The surface that the binder covered on this Streptomyces putative peptidoglycan binding protein was a mostly helical patch of aromatic and other nonpolar side chains, bordered by histidine, arginine and asparagine. All structures and binding effects described here were computed, and none was measured.

Target sequence: MSAVDVRRVSVALSAAALMAGSLLGATAAQAKPGVANIGTGSGNKAGIKCVQRAFNAYAGTRLAVDGVYGKNTKDAVVNFQRFWHLPVDGTVGPNTGGTIEFMVARNNGGKDVWRTNGCWAVVPTKK

Starting minibinder, 63 residues in three helices: MPNKMTKEELKRFAETFRLWLAKQPKKPKTKEELKEAIRKKFKQFFNLSEKEIENFVKYLEKQ

Folding the sequences together gives this model.
């Protein structure tokens, strides 16, 4: 039995954002798993607020926590991505979201605050 | 409870730290200077414990 091969297939489903029609999918926000990337035009207010609060708490920003993915929020994500050598695309995908979850946990003694405060369910994260 | 970084965390921190350190005008010469450089780089985002810093230093020395 090869449970490892099943995991590789499952990952492919969550990475479906390679289609050319990105404008058509701009509002495809979803909860776990396969939560859509968060970026310009995202309607995922809860996920955006999660990012804004985490950056204000631990990344030295002063973002409005309004659930709107505006220029200030995008710029903060870009700076975060540069710091961590993530793809600098201004979009919160599983790598960036997982790194935010990591930042939050490390600043809370390793406690999984991202899950207990509800952010894990609405922000793309690594598993 | 554990005060140790995972291997994935060590890799992330190490790549970030090396790129940053390469741009610093002065490189650490002692273990204590290296620890202070680690604190300086990551302080904006993290409160790393002394055990985590020691764990990270050992990881860097192996690389």
């Amino acid at each position: 039995m090869s449970a490892v091969d099943v995991r590789r297939v499952s990952v492919a489903l969550s990475a479906a954002a390679l289609m050319a029609g990105s404008l058509l999918g701009a509002t495809a926000a979803q909860a776990k798993p396969g939560v859509a990337n968060i970026g310009t035009g995202s309607g995922n207010k809860a996920g955006i607020k999660c990012v804004q609060r985490a950056f204000n708490a631990y990344a030295g920003t002063r973002l409005a926590v309004d659930g709107v993915y505006g220029k200030n929020t995008k710029d903060a994500v870009v700076n975060f991505q540069r710091f961590w050598h993530l793809p600098v695309d201004g979009t919160v995908g599983p790598n960036t979201g997982g790194t935010i979850e990591f930042m939050v946990a490390r600043n809370n003694g390793g406690k999984d605050v991202w899950r207990t405060n509800g952010c894990w369910a609405v922000v793309p994260t690594k598993k | 409870m554990p005060n140790k970084m995972t291997k994935e965390e060590l890799k992330r921190f190490a790549e970030t730290f090396r790129l940053w350190l390469a741009k610093q005008p002065k490189k650490p010469k002692t273990k204590e200077e290296l620890k202070e450089a680690i604190r300086k780089k990551f302080k904006q985002f993290f409160n790393l414990s002394e055990k985590e810093i020691e764990n990270f230093v050992k990881y860097l020395e192996k690389q």

At the start, binder Phe13, Phe42, Phe45 and Phe46 lay across a patch formed by target Phe80, Phe83, Trp84, Phe102 and Met103. Binder Glu9 and Glu52 made salt bridges with target Arg106. Each round mutated the reference, meaning the best binder so far, and was compared with it.

Round 1, in short: Arg18→Ile + Lys23→Glu + Phe45→Leu + Glu61→Leu gave far better predicted binding. In helix 2, Leu45 exchanged the old ring's contact with target Phe80 for one with Trp84, while keeping Ala59, Phe83, Met103 and a backbone hydrogen bond to Asn107.

The other three positions had lacked steady partners. In helix 1, Ile18 now met target Leu13 and Glu23 hydrogen-bonded to target His85, while Leu61 in helix 3 reached target Asp5, Arg8 and Val9. Binder Thr16 also gained hydrogen bonds to the target's His85 and Phe83 backbone. Wider nonpolar coverage and better polar pairing probably both helped, though no mutation could be credited alone. All four were carried forward.

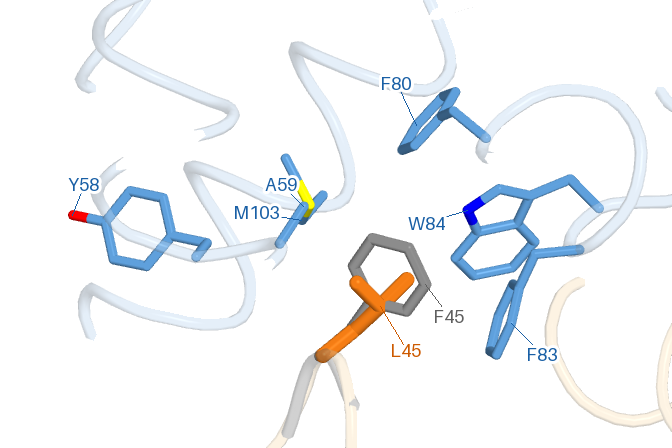
Phe45→Leu near target Phe80, Phe83, Trp84 and Met103, with the old binder laid onto the new pose, the old side chain gray, the new one orange and target residues blue. Each close-up shows one of several predicted models, with close polar atoms joined by dashes; the description keeps to bonds found in a majority of the models.

In round 2, Thr16→Ser + Ile18→Tyr + Gln44→Ile + Gln63→Ala was expected to weaken the complex greatly. The variant could not be placed reliably, leaving only the old contacts as clues. Serine lacked the methyl group that Thr16 may have set against target Trp84, and tyrosine was perhaps too bulky beside target Leu13. The two glutamines had made little or no contact.

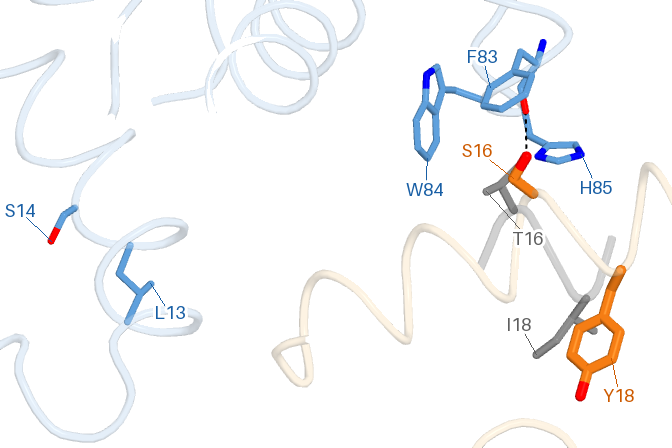
Thr16→Ser and Ile18→Tyr with target Leu13, Phe83, Trp84 and His85.

With Leu19→Thr + Lys29→Asn + Leu45→Trp + Tyr59→Val in place, the round 3 binder fell far below the reference in the predictions. Its position on the target was uncertain. Tryptophan may have overfilled the space Leu45 had occupied among target Ala59, Phe83, Trp84 and Met103, and Thr19 offered less nonpolar surface to target His85.

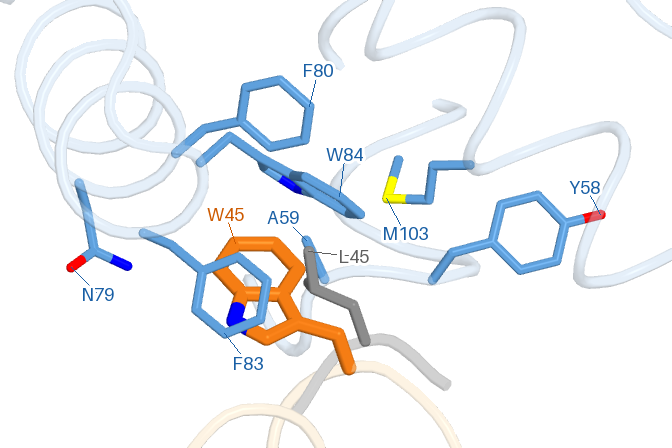
Leu45→Trp among target Ala59, Phe80, Phe83, Trp84 and Met103.

The round 4 variant, Glu8→Thr + Arg12→Gln + Phe13→Ile + Thr30→Trp, had much lower predicted affinity than the reference. No dependable model of the complex emerged. Binder Arg12 and Phe13 had both rested on target Trp84 and Phe102. Flat guanidinium and phenyl groups suit aromatic neighbours, so their loss was a plausible cause.

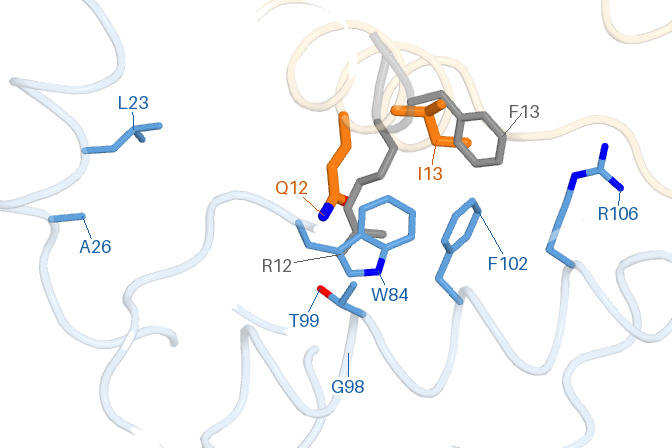
Arg12→Gln and Phe13→Ile beside target Trp84, Thr99, Phe102 and Arg106.

For Lys11→Val + Pro28→Glu + Lys41→Ser + Leu60→Asp in round 5, the short version was likely much worse binding. The binding mode was unresolved. In helix 2, Lys41 had lain along target Phe83 and hydrogen-bonded to its backbone, a reach serine probably could not match. Asp60 also put a charge where leucine had grazed the nonpolar target Val9.

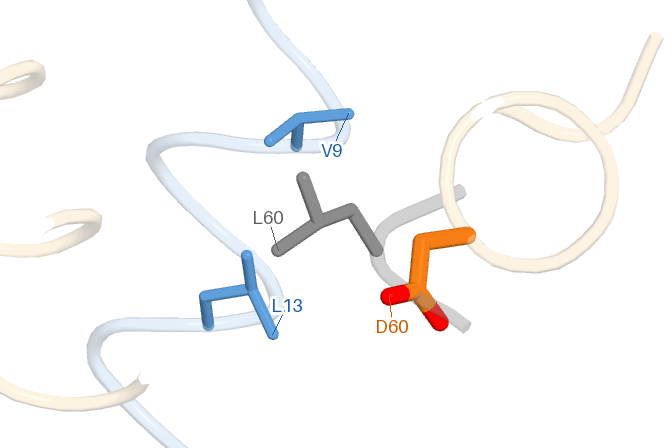
Leu60→Asp near target Val9 and Leu13, with the variant laid onto the earlier design's pose.

Round 6's Thr16→Pro + Leu19→Lys + Trp20→Tyr + Leu45→Tyr was predicted to loosen the complex considerably. Pro16 still touched target Trp84 but lost both of threonine's hydrogen bonds, and may have strained helix 1. Tyr45 kept target Ala59 and Phe83 while giving up Trp84, Met103 and Asn107. Contacts at binder positions 19 and 20 were unchanged, making the other two mutations the likelier causes.

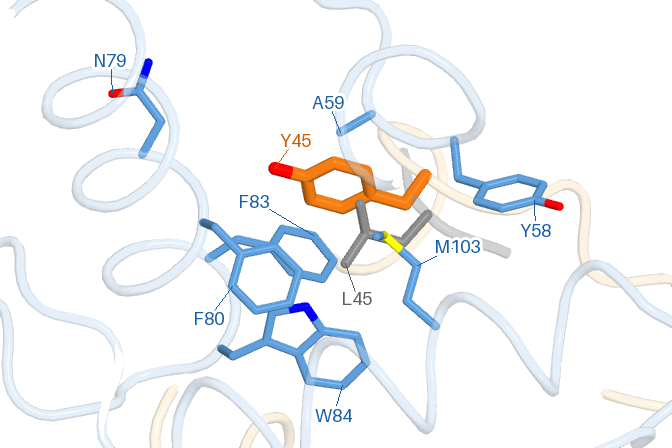
Leu45→Tyr with target Ala59, Phe83, Trp84 and Met103.

Carrying Arg12→Tyr + Leu19→Val + Glu23→Ser + Leu45→Tyr, the round 7 binder was computed to underperform the reference by a wide margin. Tyr12 traded target Trp84 for Thr99, and Tyr45 returned to the original phenylalanine's contacts, meeting target Phe80 instead of Trp84. Val19 stayed on target His85, but Ser23 lost the bond to it, and binder Thr16 lost both of its hydrogen bonds. A poorer hold around target Trp84 and His85 probably contributed.

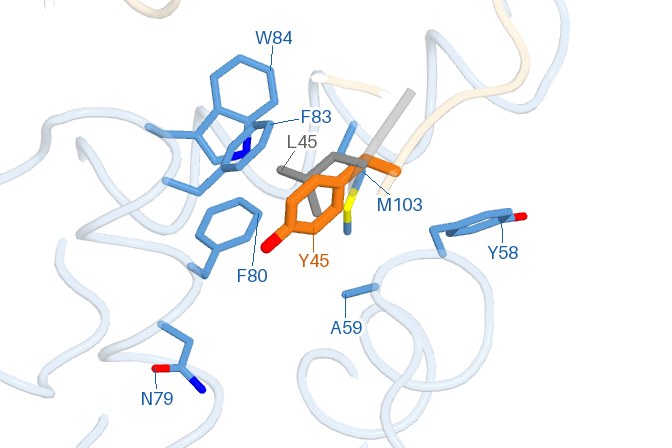
Leu45→Tyr with target Tyr58, Ala59, Phe80, Phe83 and Trp84.

For the round 8 variant, Glu9→Pro + Glu15→Gln + Leu34→Ser + Phe46→Ile, modelled affinity was far below the reference's. It found no convincing placement. From the loop after helix 2, Phe46 had spanned target Trp84, Met103, Arg106 and Asn107, which the smaller isoleucine might not manage. Pro9 could also have distorted helix 1 where it met target Phe102 and Arg106.

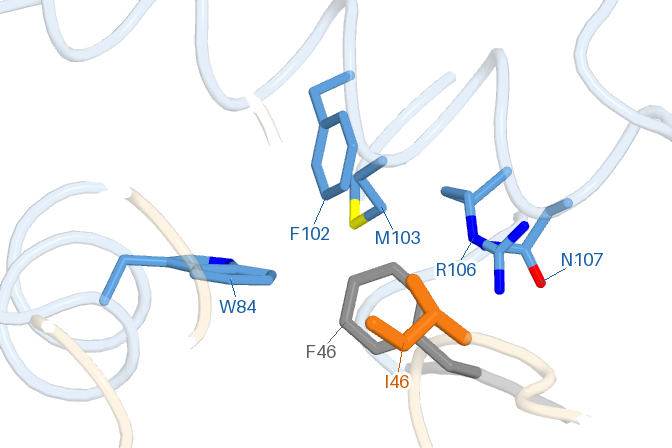
Phe46→Ile beside target Trp84, Met103, Arg106 and Asn107.

Round 9, in brief: Arg12→Ile + Thr16→Arg + Leu19→Pro + Glu52→Asp likely made binding much worse. The modelled complex was too uncertain to read. The mutations removed the hydroxyl of Thr16, put a proline into helix 1 opposite target His85, shortened the acid paired with target Arg106 and replaced an arginine lying on target Trp84 and Phe102. Any of these could have mattered.

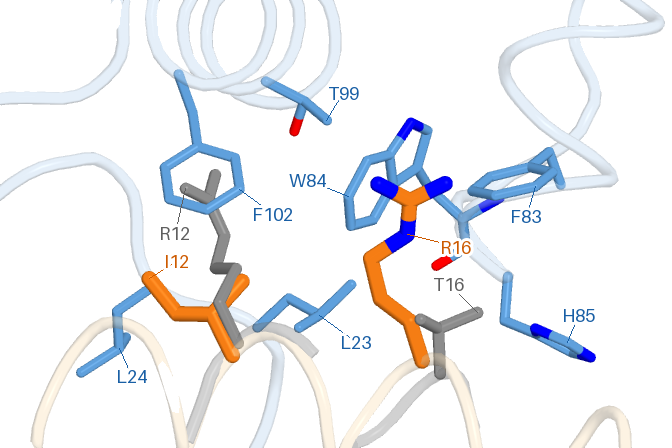
Thr16→Arg and Arg12→Ile near target Phe83, Trp84, His85 and Phe102, with the variant laid onto the earlier design's pose.

In round 10, Met1→Gln was expected to strengthen the complex. The methionine at the binder's N-terminus had made no steady contact, and glutamine only brushed target Gly109. A polar residue may suit an exposed chain end, but the contacts did not explain the gain. This variant became the reference.

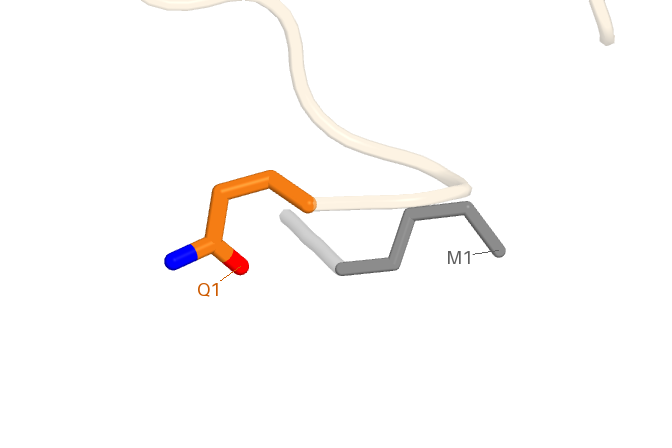
Met1→Gln, with no target residue close enough to be drawn.

With Lys41→Tyr in place, the round 11 binder trailed far behind the reference in predicted binding. It could not be positioned with confidence. Lysine had offered target Phe83 both a flexible hydrocarbon stem and a hydrogen bond to its backbone. This single mutation suggested that a rigid ring could not do both jobs, even beside an aromatic partner.

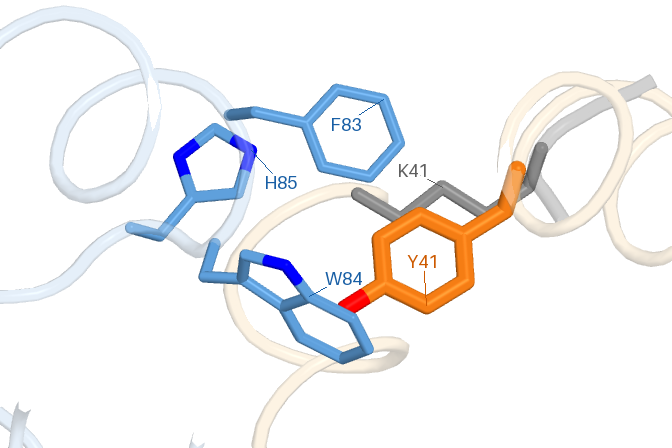
Lys41→Tyr beside target Phe83, Trp84 and His85.

The round 12 variant, Leu34→Ile, showed much lower computed affinity than the reference. This helix 2 position had lacked a steady partner and now touched target Met1, but binder Thr16 lost both hydrogen bonds. The β-branched isoleucine may have altered how the binder's helices fitted together, with consequences elsewhere in the interface.

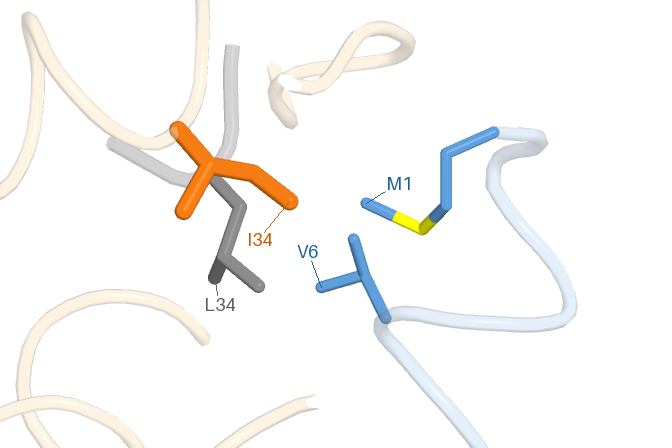
Leu34→Ile with target Met1 and Val6.

The short version for Met5→Gln in round 13 was far worse predicted binding. This loop position merely exchanged a glancing contact with target Arg106 for one with Gly110, which explained little. Binder Arg12 was no longer near the like charge of target Lys126, but the hydrogen bonds of binder Thr16 disappeared again, suggesting a shift in how helix 1 sat.

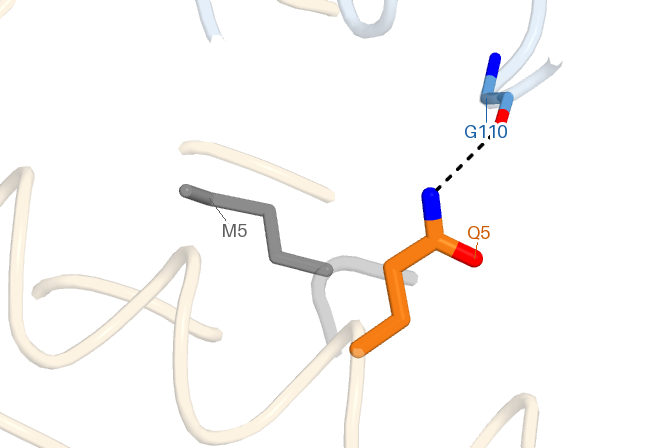
Met5→Gln near target Gly110, with the old binder laid onto the new pose.

In round 14, Thr16→Val was expected to weaken the complex substantially. Valine has nearly the shape of threonine, with a methyl in place of the hydroxyl. It stayed against target Trp84 but could not bond to target His85 or the Phe83 backbone. A hydrogen bond gained between binder Arg12 and target Thr99 did not compensate. This was the most direct sign that the hydroxyl itself mattered.

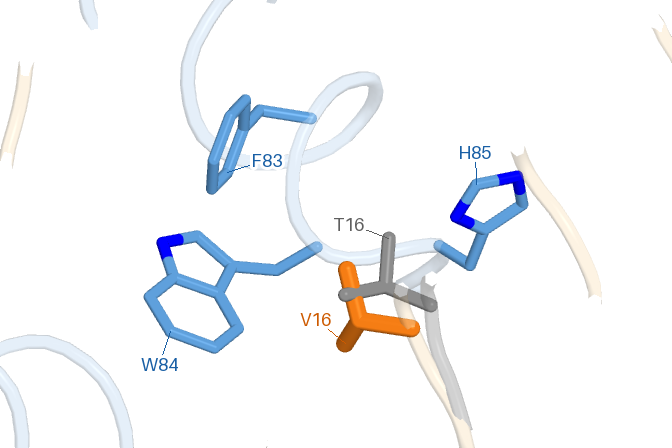
Thr16→Val beside target Phe83, Trp84 and His85.

With Glu9→Ser, the round 15 binder was predicted to fall well short of the reference. Serine still touched target Phe102 but lost both the packing and the salt bridge with target Arg106, and binder Thr16 lost its hydrogen bonds too. Glutamate's length and charge probably helped hold helix 1 in position.

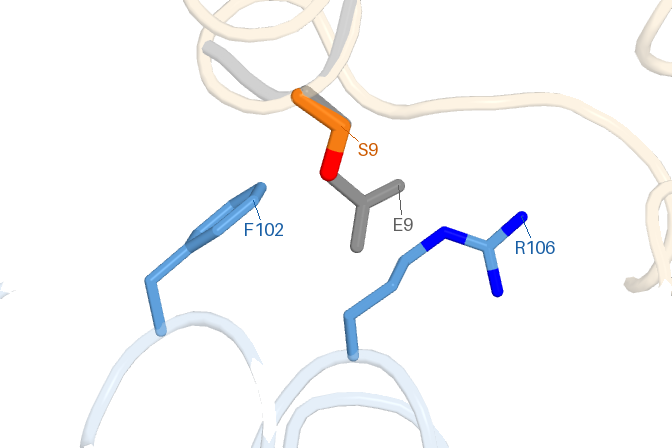
Glu9→Ser with target Phe102 and Arg106.

For round 16's Ile18→Lys + Phe46→Asp + Leu48→Val + Glu52→Arg, predicted affinity was far lower than the reference's. No trustworthy arrangement was found. Charges replaced the nonpolar groups that had met target Leu13, Trp84 and Met103, and would probably have been costly to bury. In helix 3, Arg52 turned a salt bridge with target Arg106 into a likely repulsion.

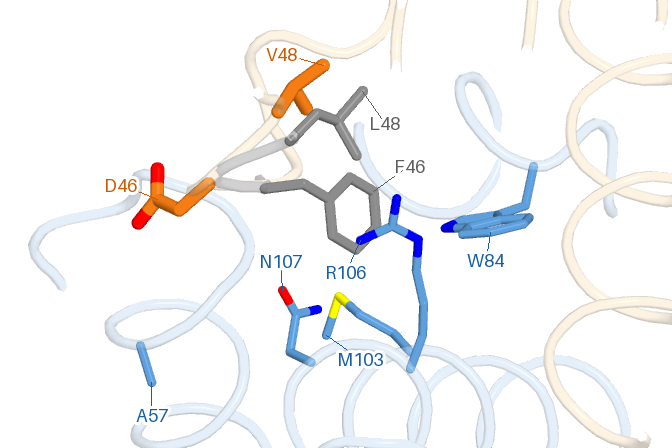
Phe46→Asp and Leu48→Val near target Trp84, Met103, Arg106 and Asn107.

Round 17, put briefly: Glu9→Ser + Lys29→Arg + Lys41→Phe + Leu48→Tyr meant likely much worse binding. Where the variant sat remained unclear. Ser9 had already been damaging alone, and Phe41 lacked the amine to bond with the target's Phe83 backbone, echoing the earlier tyrosine there. Binder positions 29 and 48 had only skimmed the target.

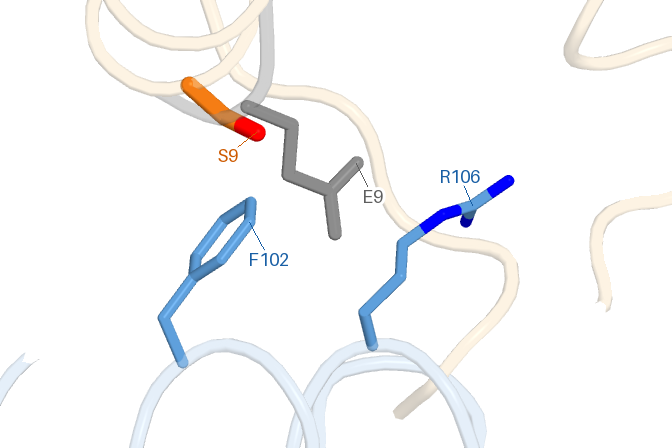
Glu9→Ser near target Phe102 and Arg106, with the variant laid onto the earlier design's pose.

In round 18, Thr16→His was expected to weaken the complex severely. The model gave no reliable new contacts. Histidine can form hydrogen bonds, but its ring probably could not fit where threonine had engaged target Phe83, Trp84 and His85. Together with the valine result, this suggested that the position needed small size as well as polarity.

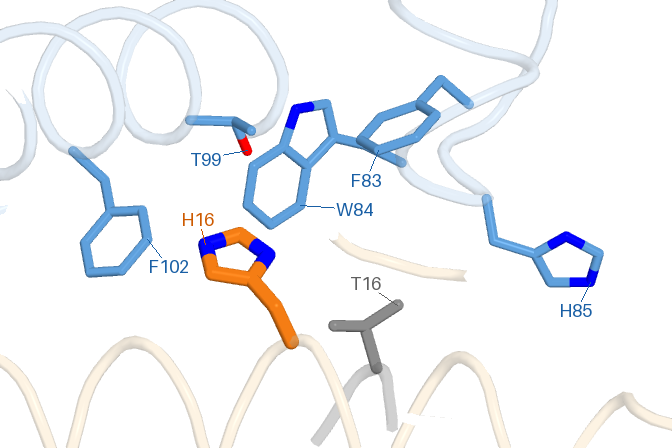
Thr16→His among target Phe83, Trp84, His85, Thr99 and Phe102.

The best design overall came from round 10. It carried Met1→Gln + Arg18→Ile + Lys23→Glu + Phe45→Leu + Glu61→Leu, had a confidently modelled interface and was predicted to bind far better than the start.

Final sequence: QPNKMTKEELKRFAETFILWLAEQPKKPKTKEELKEAIRKKFKQLFNLSEKEIENFVKYLLKQ

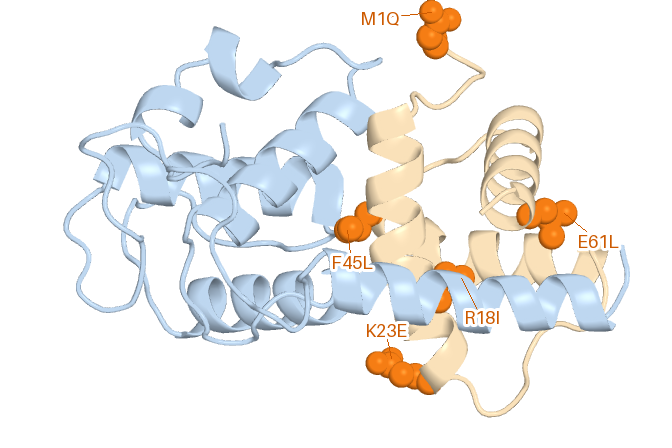
The whole final complex, with the target pale blue, the binder pale orange and the side chains that differ from the start as orange spheres.

The predictions favored a nonpolar centre, with binder Phe13, Phe42, Leu45 and Phe46 covering target Phe83, Trp84, Phe102 and Met103. Designs with leucine at position 45 outranked those with aromatic rings, although that position never changed alone. Binder Ile18 and Leu61 extended the coverage to target Leu13 and Val9, and binder Leu19 rested on target His85.

Around that centre, the predictions favored polar side chains of particular size and reach: threonine at 16 for the target's His85 and Phe83 backbone, lysine at 41 for that same backbone, glutamate at 23 for target His85, and glutamates at 9 and 52 for target Arg106. Glutamine was preferred at the binder's N-terminus. The changes to avoid were removing the hydroxyl or adding bulk at 16, putting a ring at 41 and dropping the acid at 9, along with, less certainly, prolines in helix 1 and charges on the nonpolar face. Binder Met5 and Leu34 were also best kept, since replacing either cost Thr16 its modelled hydrogen bonds even though they had little or no contact with the target.